The nanobody covered a surface of Cytophagia thioredoxin where a helix lay alongside several strands, forming a hydrophobic patch with a polar, partly charged rim.

Target sequence: MTPINTTPSTVLILFYQTVGIEQCAVFEQLKAQFSNQAKFIMVEVGHNPEVANSFEINTATLPTIVEINNGKETWRHMGAFETNDMIQHLAGFHGQDMMYA

Starting nanobody: QVQLVESGGGLVQAGGSLRLSCAASGNLFNVLIVGWYRQTPGSQRELVATIDADGNLSAGNTNYVDSVKGRFTISGDNAKNTVYLQMSSLKPEDTAVYYCNLIRLDVELNALDNYWGQGTQVTVSS

The predicted pose of the binder on its target:
């Protein structure tokens, strides 16, 4: 359980539609492997349109992953994603991941 | 729980200015985005502006819908837990109820919590 008054260092948010369940499964695999390094949150856009709008999510580029570090967006990926590319991203932290957009 | 209270709305002539305030209270840990939406009767709420939280409600990256760019400015004051929308060069088309919106991470539920204020009316007369 995360202590009160702490923010997870990294949060990954998957924005998706109800179609494309395979991308949700890939995201869940990543969550299982990297849950000690990040929070993994899934947002279905059709039921959460204002949340999607606030994150500037374009429905034409779903699924979209948004990475938040210390409360600030540092990276996003638009469109389908491959498990190995995401594993390399999550495992291969480099100094630019700490830069703000 | 988070409470959002908007203020600063009112009647203003076209070309005029108003500043809206959104005072936030309650559990303000893990706030990700604060923003302003607006709504006219019979329509869905339209995004106006967002500010990414940098810690609390501090000024992070901002974003604006095209129709308000150059006229509206969103900003934050962490000491007051308040987010502002400075509106200038107001047009009758800006007439709406303006709502404050706050999105935070709920660590325990592994989810995003989405909070709304009660709204403040802005009326721009020609």
């Amino acid at each position: 359980m995360t202590p009160i008054n702490t923010t997870p260092s990294t949060v990954l948010i998957l924005f998706y539609q109800t179609v494309g369940i395979e991308q949700c499964a890939v995201f869940e695999q990543l969550k299982a492997q990297f849950s000690n390094q990040a929070k993994f949150i899934m947002v279905e856009v059709g039921h959460n349109p204002e949340v999607a709008n606030s994150f500037e999510i374009n429905t034409a580029t779903l699924p979209t992953i948004v990475e938040i570090n210390n409360g600030k967006e540092t990276w996003r990926h638009m469109g389908a994603f491959e498990t190995n590319d995401m594993i390399q991203h999550l495992a291969g932290f480099h100094g630019q991941d700490m830069m703000y957009a | 729980q988070v409470q959002l209270v908007e203020s600063g709305g009112g009647l203003v002539q076209a070309g005029g200015s108003l500043r809206l305030s959104c005072a936030a209270s309650g559990n303000l840990f893990n706030v990700l985005i604060v923003g302003w939406y607006r709504q006219t009767p019979g329509s869905q709420r339209e995004l106006v502006a967002t500010i990414d939280a940098d810690g609390n409600l501090s000024a992070g990256n901002t974003n604006y819908v095209d129709s308000v760019k150059g006229r509206f400015t969103i900003s934050g004051d962490n000491a007051k837990n308040t987010v502002y929308l400075q509106m200038s060069s107001l047009k009758p088309e800006d007439t709406a109820v303006y709502y404050c919106n706050l999105i935070r991470l709920d660590v325990e539920l592994n989810a995003l919590d989405n909070y709304w204020g009660q709204g403040t009316q802005v009326t721009v007369s020609s």

Numbering ran sequentially along each chain and followed no antibody scheme. All structures and effects described here came from a prediction model's assessment of the interface, and none was measured.

At the outset, the binder's Leu32 and Ile33 in CDR1 and Ile103, Leu105 and Leu112 in CDR3 covered the target's Val11, Ile13, Ile41, Val51 and Phe55. Framework Tyr37 hydrogen-bonded to target Ser54 and the backbone of target Glu50. Each variant was compared with its parent, the best design up to that point.

The first substitution was Asp54Asn in CDR2, where the aspartate grazed target Asn70. It had no appreciable predicted effect on binding, and the parent was kept. The asparagine lay against target Lys72 and made a backbone-to-backbone hydrogen bond with target Gly71, while binder Leu47 lost touch with target Asn53. The gains and the loss may have cancelled.

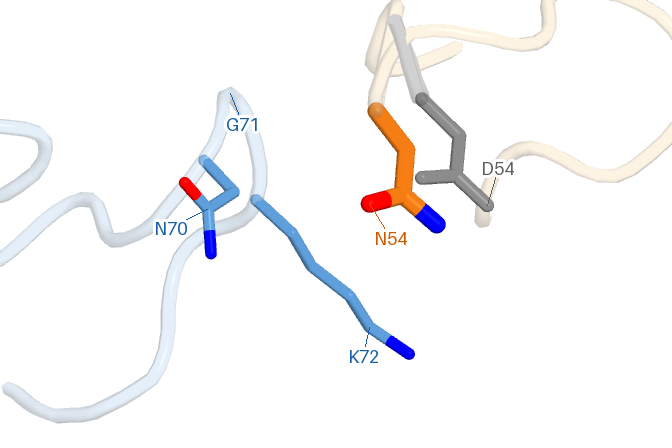
Asp54Asn near target Asn70, Gly71 and Lys72, with the old side chain gray, the new one orange and target residues blue. Each close-up shows one of several predicted models, with close polar atoms joined by dashes; some don't hold up in repeat predictions, and the text doesn't count them.

Thr50Met and Ala53Val came together in CDR2, where the threonine rested on target Ser54 and the alanine brushed target Gly71. Predicted binding strength was far below the parent's, and the model could not place the binder reliably. Both replacements were bulkier, so crowding was possible at either site.

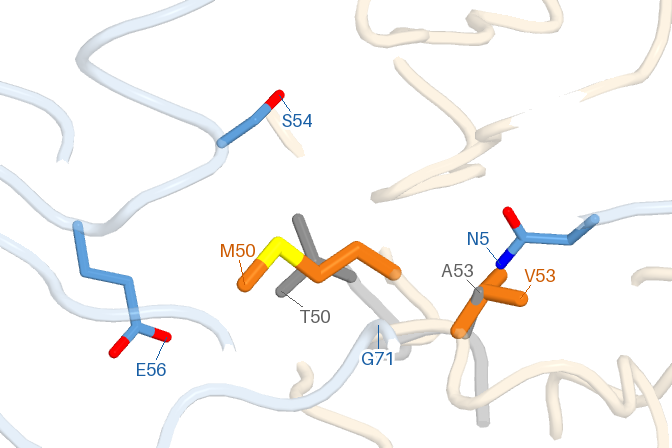
Thr50Met and Ala53Val with target Ser54, Glu56 and Gly71.

Ile33Arg was paired with Leu112Phe. The isoleucine lay against target Ser54 and Phe55, and the leucine against target Ile13, Ile41 and Phe55. With both substitutions in place, the binder was expected to bind much worse, and no dependable pose emerged. Burying a charge or fitting a rigid ring into this patch could each have been costly.

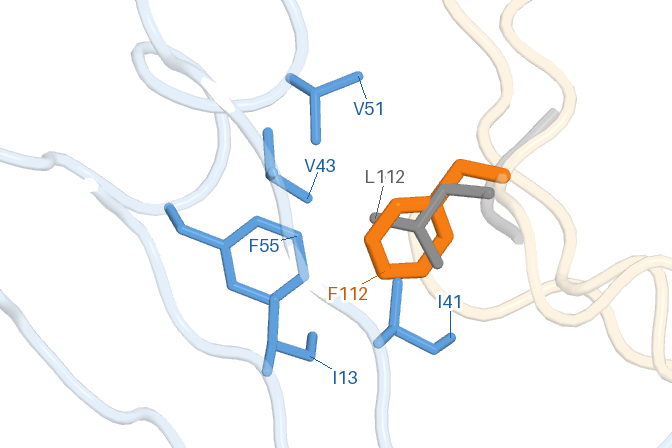
Leu112Phe among target Ile13, Ile41, Val51 and Phe55.

Gly55Gln added a side chain at a CDR2 position that only skimmed target Asn70. After this change, the binder was predicted to bind far more loosely, in an uncertain orientation. So slight a contact did not explain the loss, but the loop may have needed a backbone conformation that glycine adopts easily.

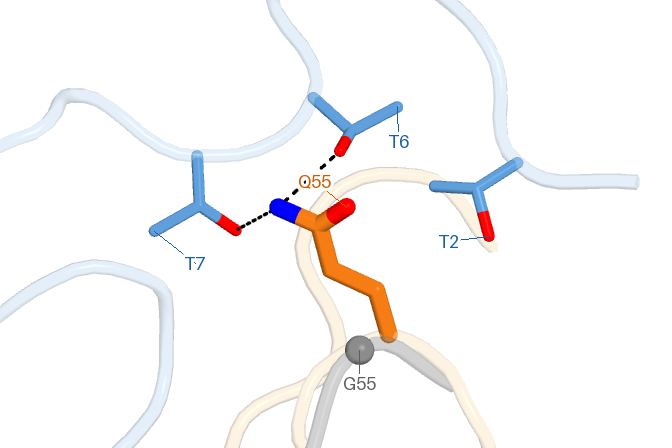
Gly55Gln with target Thr2, Thr6 and Thr7.

Ala111Val enlarged a CDR3 residue in glancing contact with target Ile41. Modelled binding fell sharply. The binder took a different pose, with the valine against target Gly71 and Lys72, suggesting that the original arrangement had little room for a larger side chain.

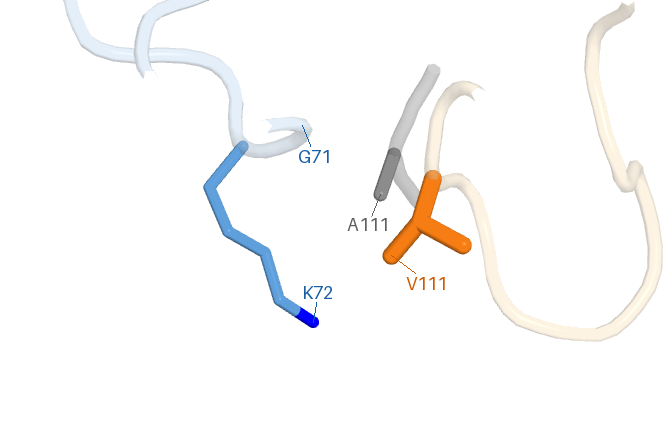
Ala111Val with target Gly71 and Lys72.

Asn30Pro altered a CDR1 residue with no consistent target contact. The proline was predicted to impair binding severely, and the model found no convincing placement. Proline restricts the backbone and removes an amide hydrogen, so it may have distorted the loop carrying binder Leu32 and Ile33.

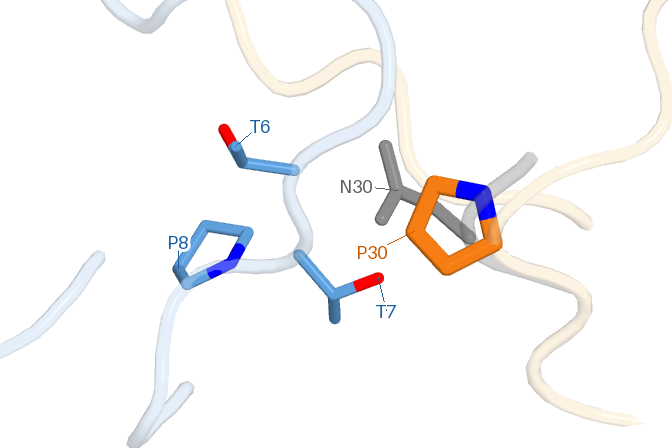
Asn30Pro with target Thr6, Thr7 and Pro8.

Ile33Phe and Ile103Leu replaced two residues that shared target Phe55, the first also touching target Ser54 and the second target Val51. Computed binding strength was lower than the parent's. In a different pose, the phenylalanine met target Lys39 and Ile41, and the leucine target Val11 and Lys39. Both had left the helix, hinting that shape mattered as well as hydrophobicity.

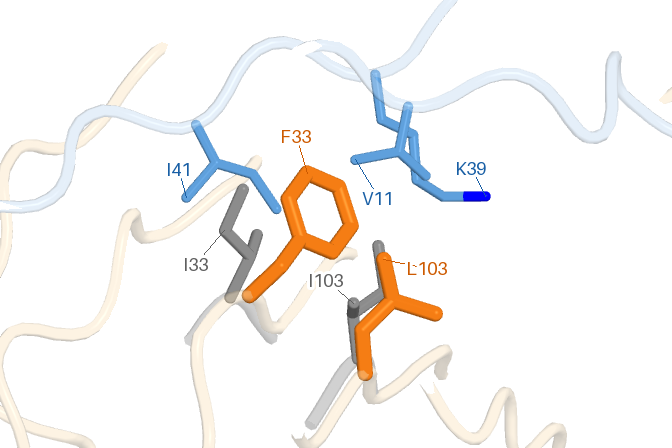
Ile33Phe and Ile103Leu with target Val11, Lys39 and Ile41.

Leu32Arg and Leu105Gly changed one leucine lying on target Phe55 and another on target Val11 and Ile41. This variant was expected to bind much worse and had no well-defined pose. A charge at one site and a missing side chain at the other probably weakened the hydrophobic cover, though their shares could not be separated.

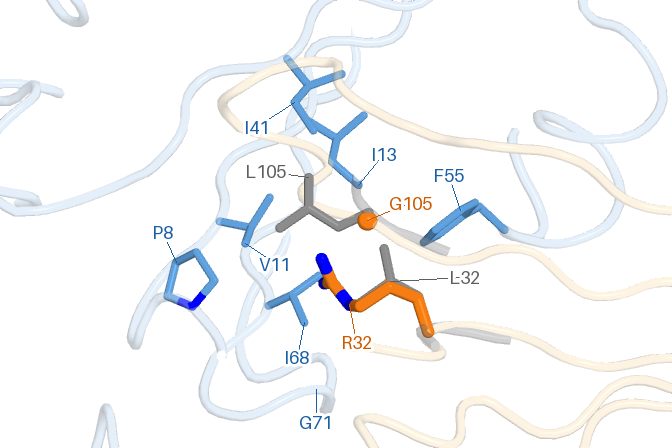
Leu32Arg and Leu105Gly with target Val11, Ile41 and Phe55.

Leu32Ile, again at the contact with target Phe55, was combined with Ala53Gly, at the light contact with target Gly71. Afterwards, predicted binding was far looser and the docking unreliable. Modest as the changes were, the shifted branch point might have spoiled packing, or the glycine might have loosened CDR2.

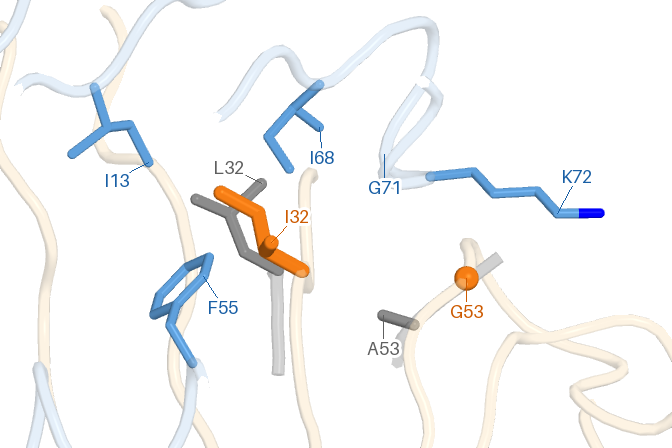
Leu32Ile and Ala53Gly with target Phe55, Ile68 and Gly71.

Leu32Phe and Leu105Ser returned to the leucines covering target Phe55 and target Val11 and Ile41, respectively. In the model, binding dropped steeply and no pose could be trusted. Serine is too small and polar to reproduce a leucine's packing, although the aromatic ring may also have fitted poorly.

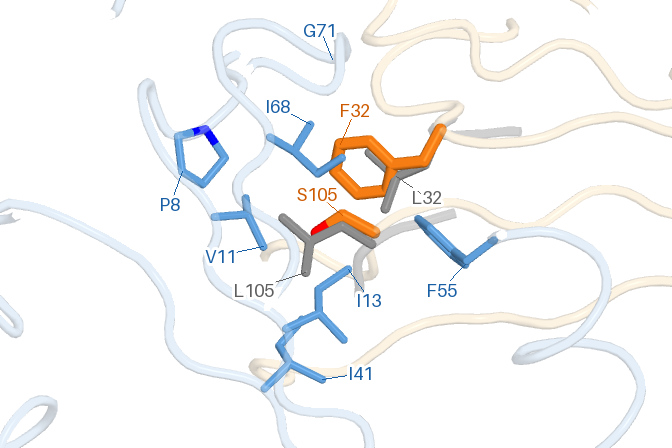
Leu32Phe and Leu105Ser with target Val11, Ile41 and Phe55.

Ile103Met was tested alone at the CDR3 contact with target Val51 and Phe55. It was predicted to weaken binding greatly. The pose shifted, taking the methionine to target Val11 and Lys39, and binder Tyr37, Leu47 and Thr50 lost their packing against target Glu50, Asn53 and Ser54. Leucine had ended up in the same place, so isoleucine's compact, beta-branched shape probably helped hold the binder on the helix.

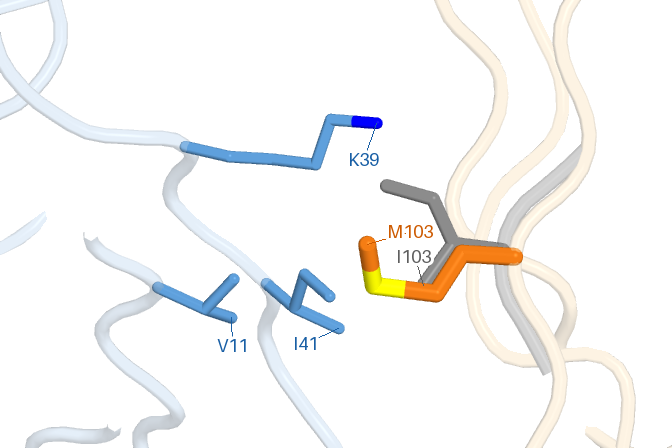
Ile103Met with target Val11, Lys39 and Ile41.

Glu108Met removed a charge from a CDR3 position with no persistent target contact. Predicted binding strength was much lower than the parent's, and the binder's position was unresolved. The contacts offered no explanation.

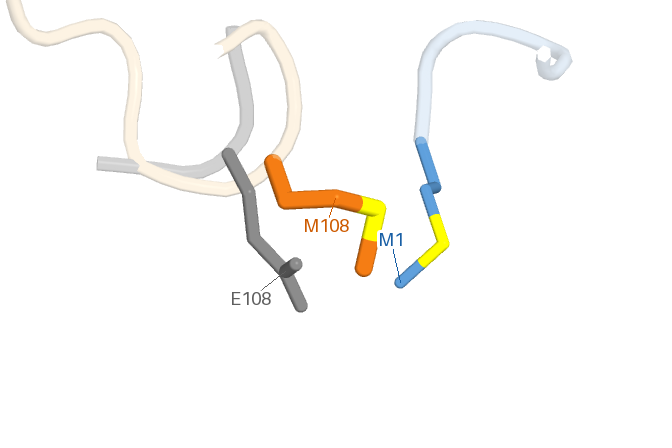
Glu108Met with target Met1.

Asp52Lys reversed the charge of a CDR2 residue that likewise had no regular partner on the target. With lysine in place, the binder was expected to bind better, and this variant became the parent. The lysine formed salt bridges with target Glu56 and Glu73, despite the like charge of target Arg76 nearby. Its length and positive charge apparently suited an acidic pair that aspartate would tend to repel.

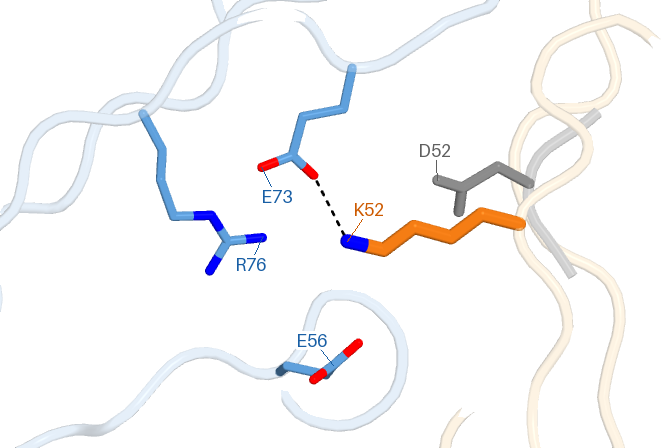
Asp52Lys with target Glu56, Glu73 and Arg76.

Asp54Thr was made in this new parent, where the aspartate lay against target Lys72. After the substitution, the binder was predicted to bind about as before, and the parent was retained. Threonine kept the same contact, which suggested that it did not depend on a negative charge.

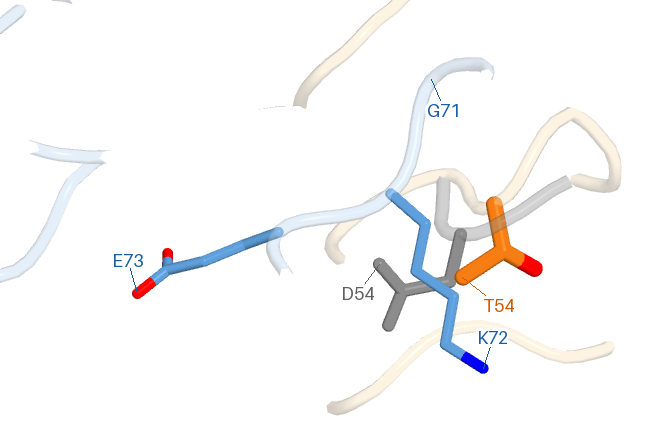
Asp54Thr with target Gly71, Lys72 and Glu73.

Asp54Asn was then revisited, again replacing the aspartate beside target Lys72. Modelled binding moved neither up nor down to any real extent, so the aspartate stayed. Asparagine also rested on that lysine, consistent with a rim position tolerant of small polar residues.

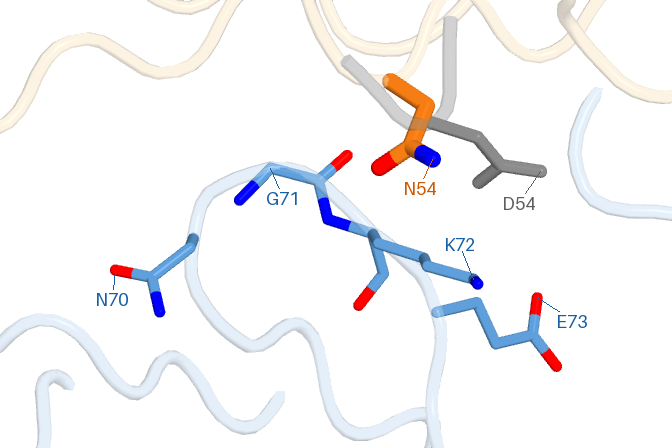
Asp54Asn with target Asn70, Gly71, Lys72 and Glu73.

Ala111Met and Leu112Asp changed CDR3 neighbours, the alanine just reaching target Ile41 and the leucine contacting target Ile13, Ile41 and Phe55. Together they were predicted to impair binding heavily, leaving no credible pose. A carboxylate would be costly to bury there, and methionine may have crowded the alanine's site, as valine seemed to.

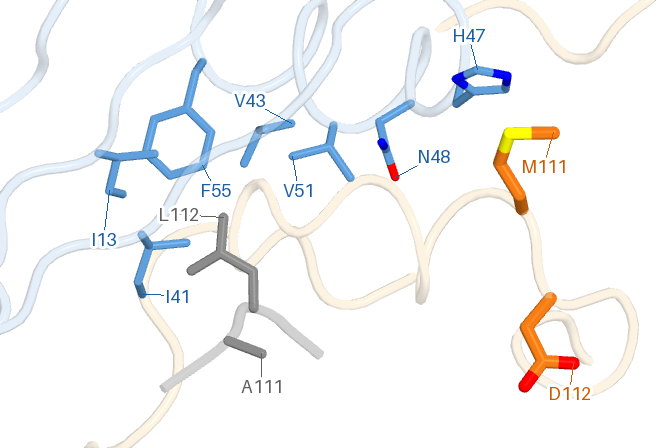
Ala111Met and Leu112Asp with target Ile13, Ile41 and Phe55.

Gly55Glu was combined with Leu105Arg. In this parent, the glycine made no lasting target contact and the leucine touched target Val11. Computed binding strength was far lower, and the model did not settle on an orientation. Either the loss of glycine's backbone freedom or a charge at a hydrophobic contact could have been responsible.

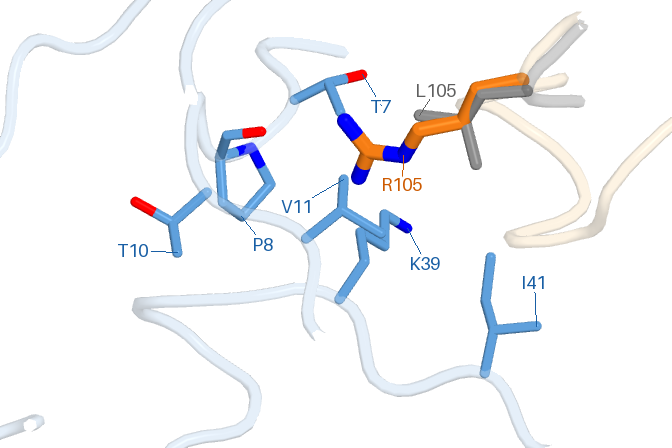
Leu105Arg with target Val11, Lys39 and Ile41.

Ile33Tyr and Leu112Thr replaced the isoleucine on target Ser54 and Phe55 and the leucine on target Ile13, Ile41 and Phe55. The resulting binder was expected to bind much worse and could not be docked with confidence. Tyrosine may have been too bulky, or threonine too short and polar, to cover the patch closely.

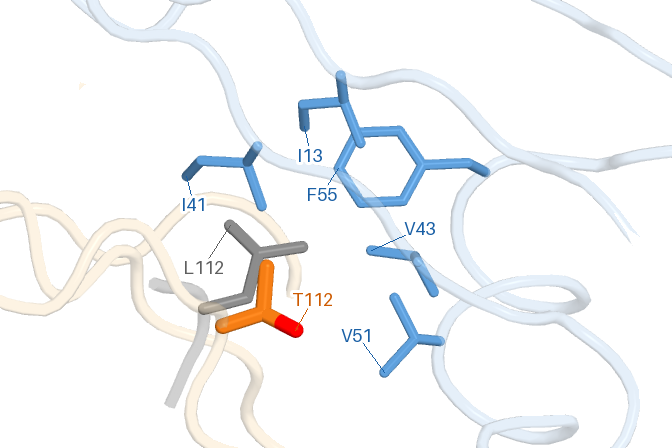
Leu112Thr among target Ile13, Ile41, Val51 and Phe55.

Leu109Gly and Asn110Asp came together in CDR3. The leucine had no stable target contact, and the asparagine hydrogen-bonded to the backbone of target Phe40. After the pair, the binder was predicted to bind more tightly, and both were kept. The aspartate traded that hydrogen bond for a salt bridge with target Lys39, while the glycine lightly touched target Lys39 and Ile41. The charge pairing plausibly helped, and glycine may have eased the loop into position, but neither was tested alone.

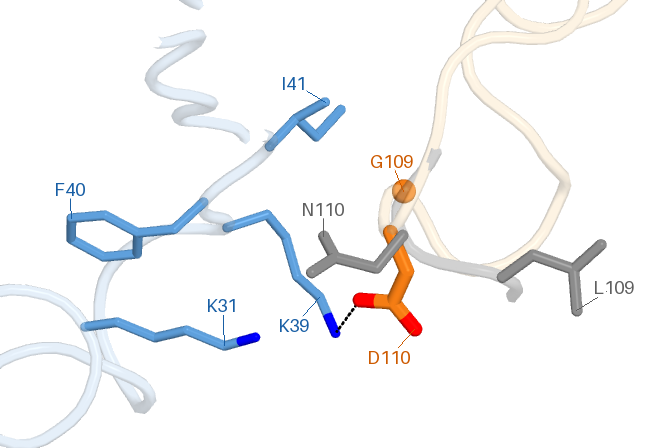
Leu109Gly and Asn110Asp with target Lys39, Phe40 and Ile41.

That variant, carrying Asp52Lys, Leu109Gly and Asn110Asp, was the best overall. Its predicted binding was far better than the starting design's, and its interface was modelled with confidence.

Final nanobody: QVQLVESGGGLVQAGGSLRLSCAASGNLFNVLIVGWYRQTPGSQRELVATIKADGNLSAGNTNYVDSVKGRFTISGDNAKNTVYLQMSSLKPEDTAVYYCNLIRLDVEGDALDNYWGQGTQVTVSS

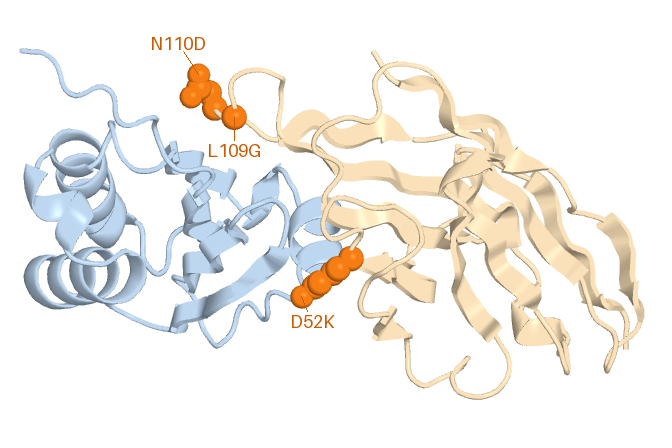
The whole final complex, with the target pale blue, the binder pale orange and the side chains that differ from the start as orange spheres.

For this target, the predictions favored a conserved aliphatic centre. Binder Ile33 and Ile103 covered target Phe55 and the adjoining helix, Leu105 met target Val11, and Leu112 met target Ile13 and Ile41, with Leu32 ending up beside target Gly71. Every variant that altered these residues with charged, polar, aromatic or even other aliphatic side chains fared worse, although only Ile103 was changed alone. Binder Tyr37, Leu47, Thr50, Asn63, Asn114 and Trp116 completed the contact along target Glu50 to Glu56, but were largely untested.

At the rim, the predictions favored complementary charge: a lysine at binder position 52 for target Glu56 and Glu73, and an aspartate at 110, accompanied by glycine at 109, for target Lys39. Binder position 54 accepted aspartate, asparagine or threonine about equally. The model argued against enlarging binder Gly55 or Ala111, or placing proline at 30 or methionine at 108, even though those positions had little or no direct contact with the target.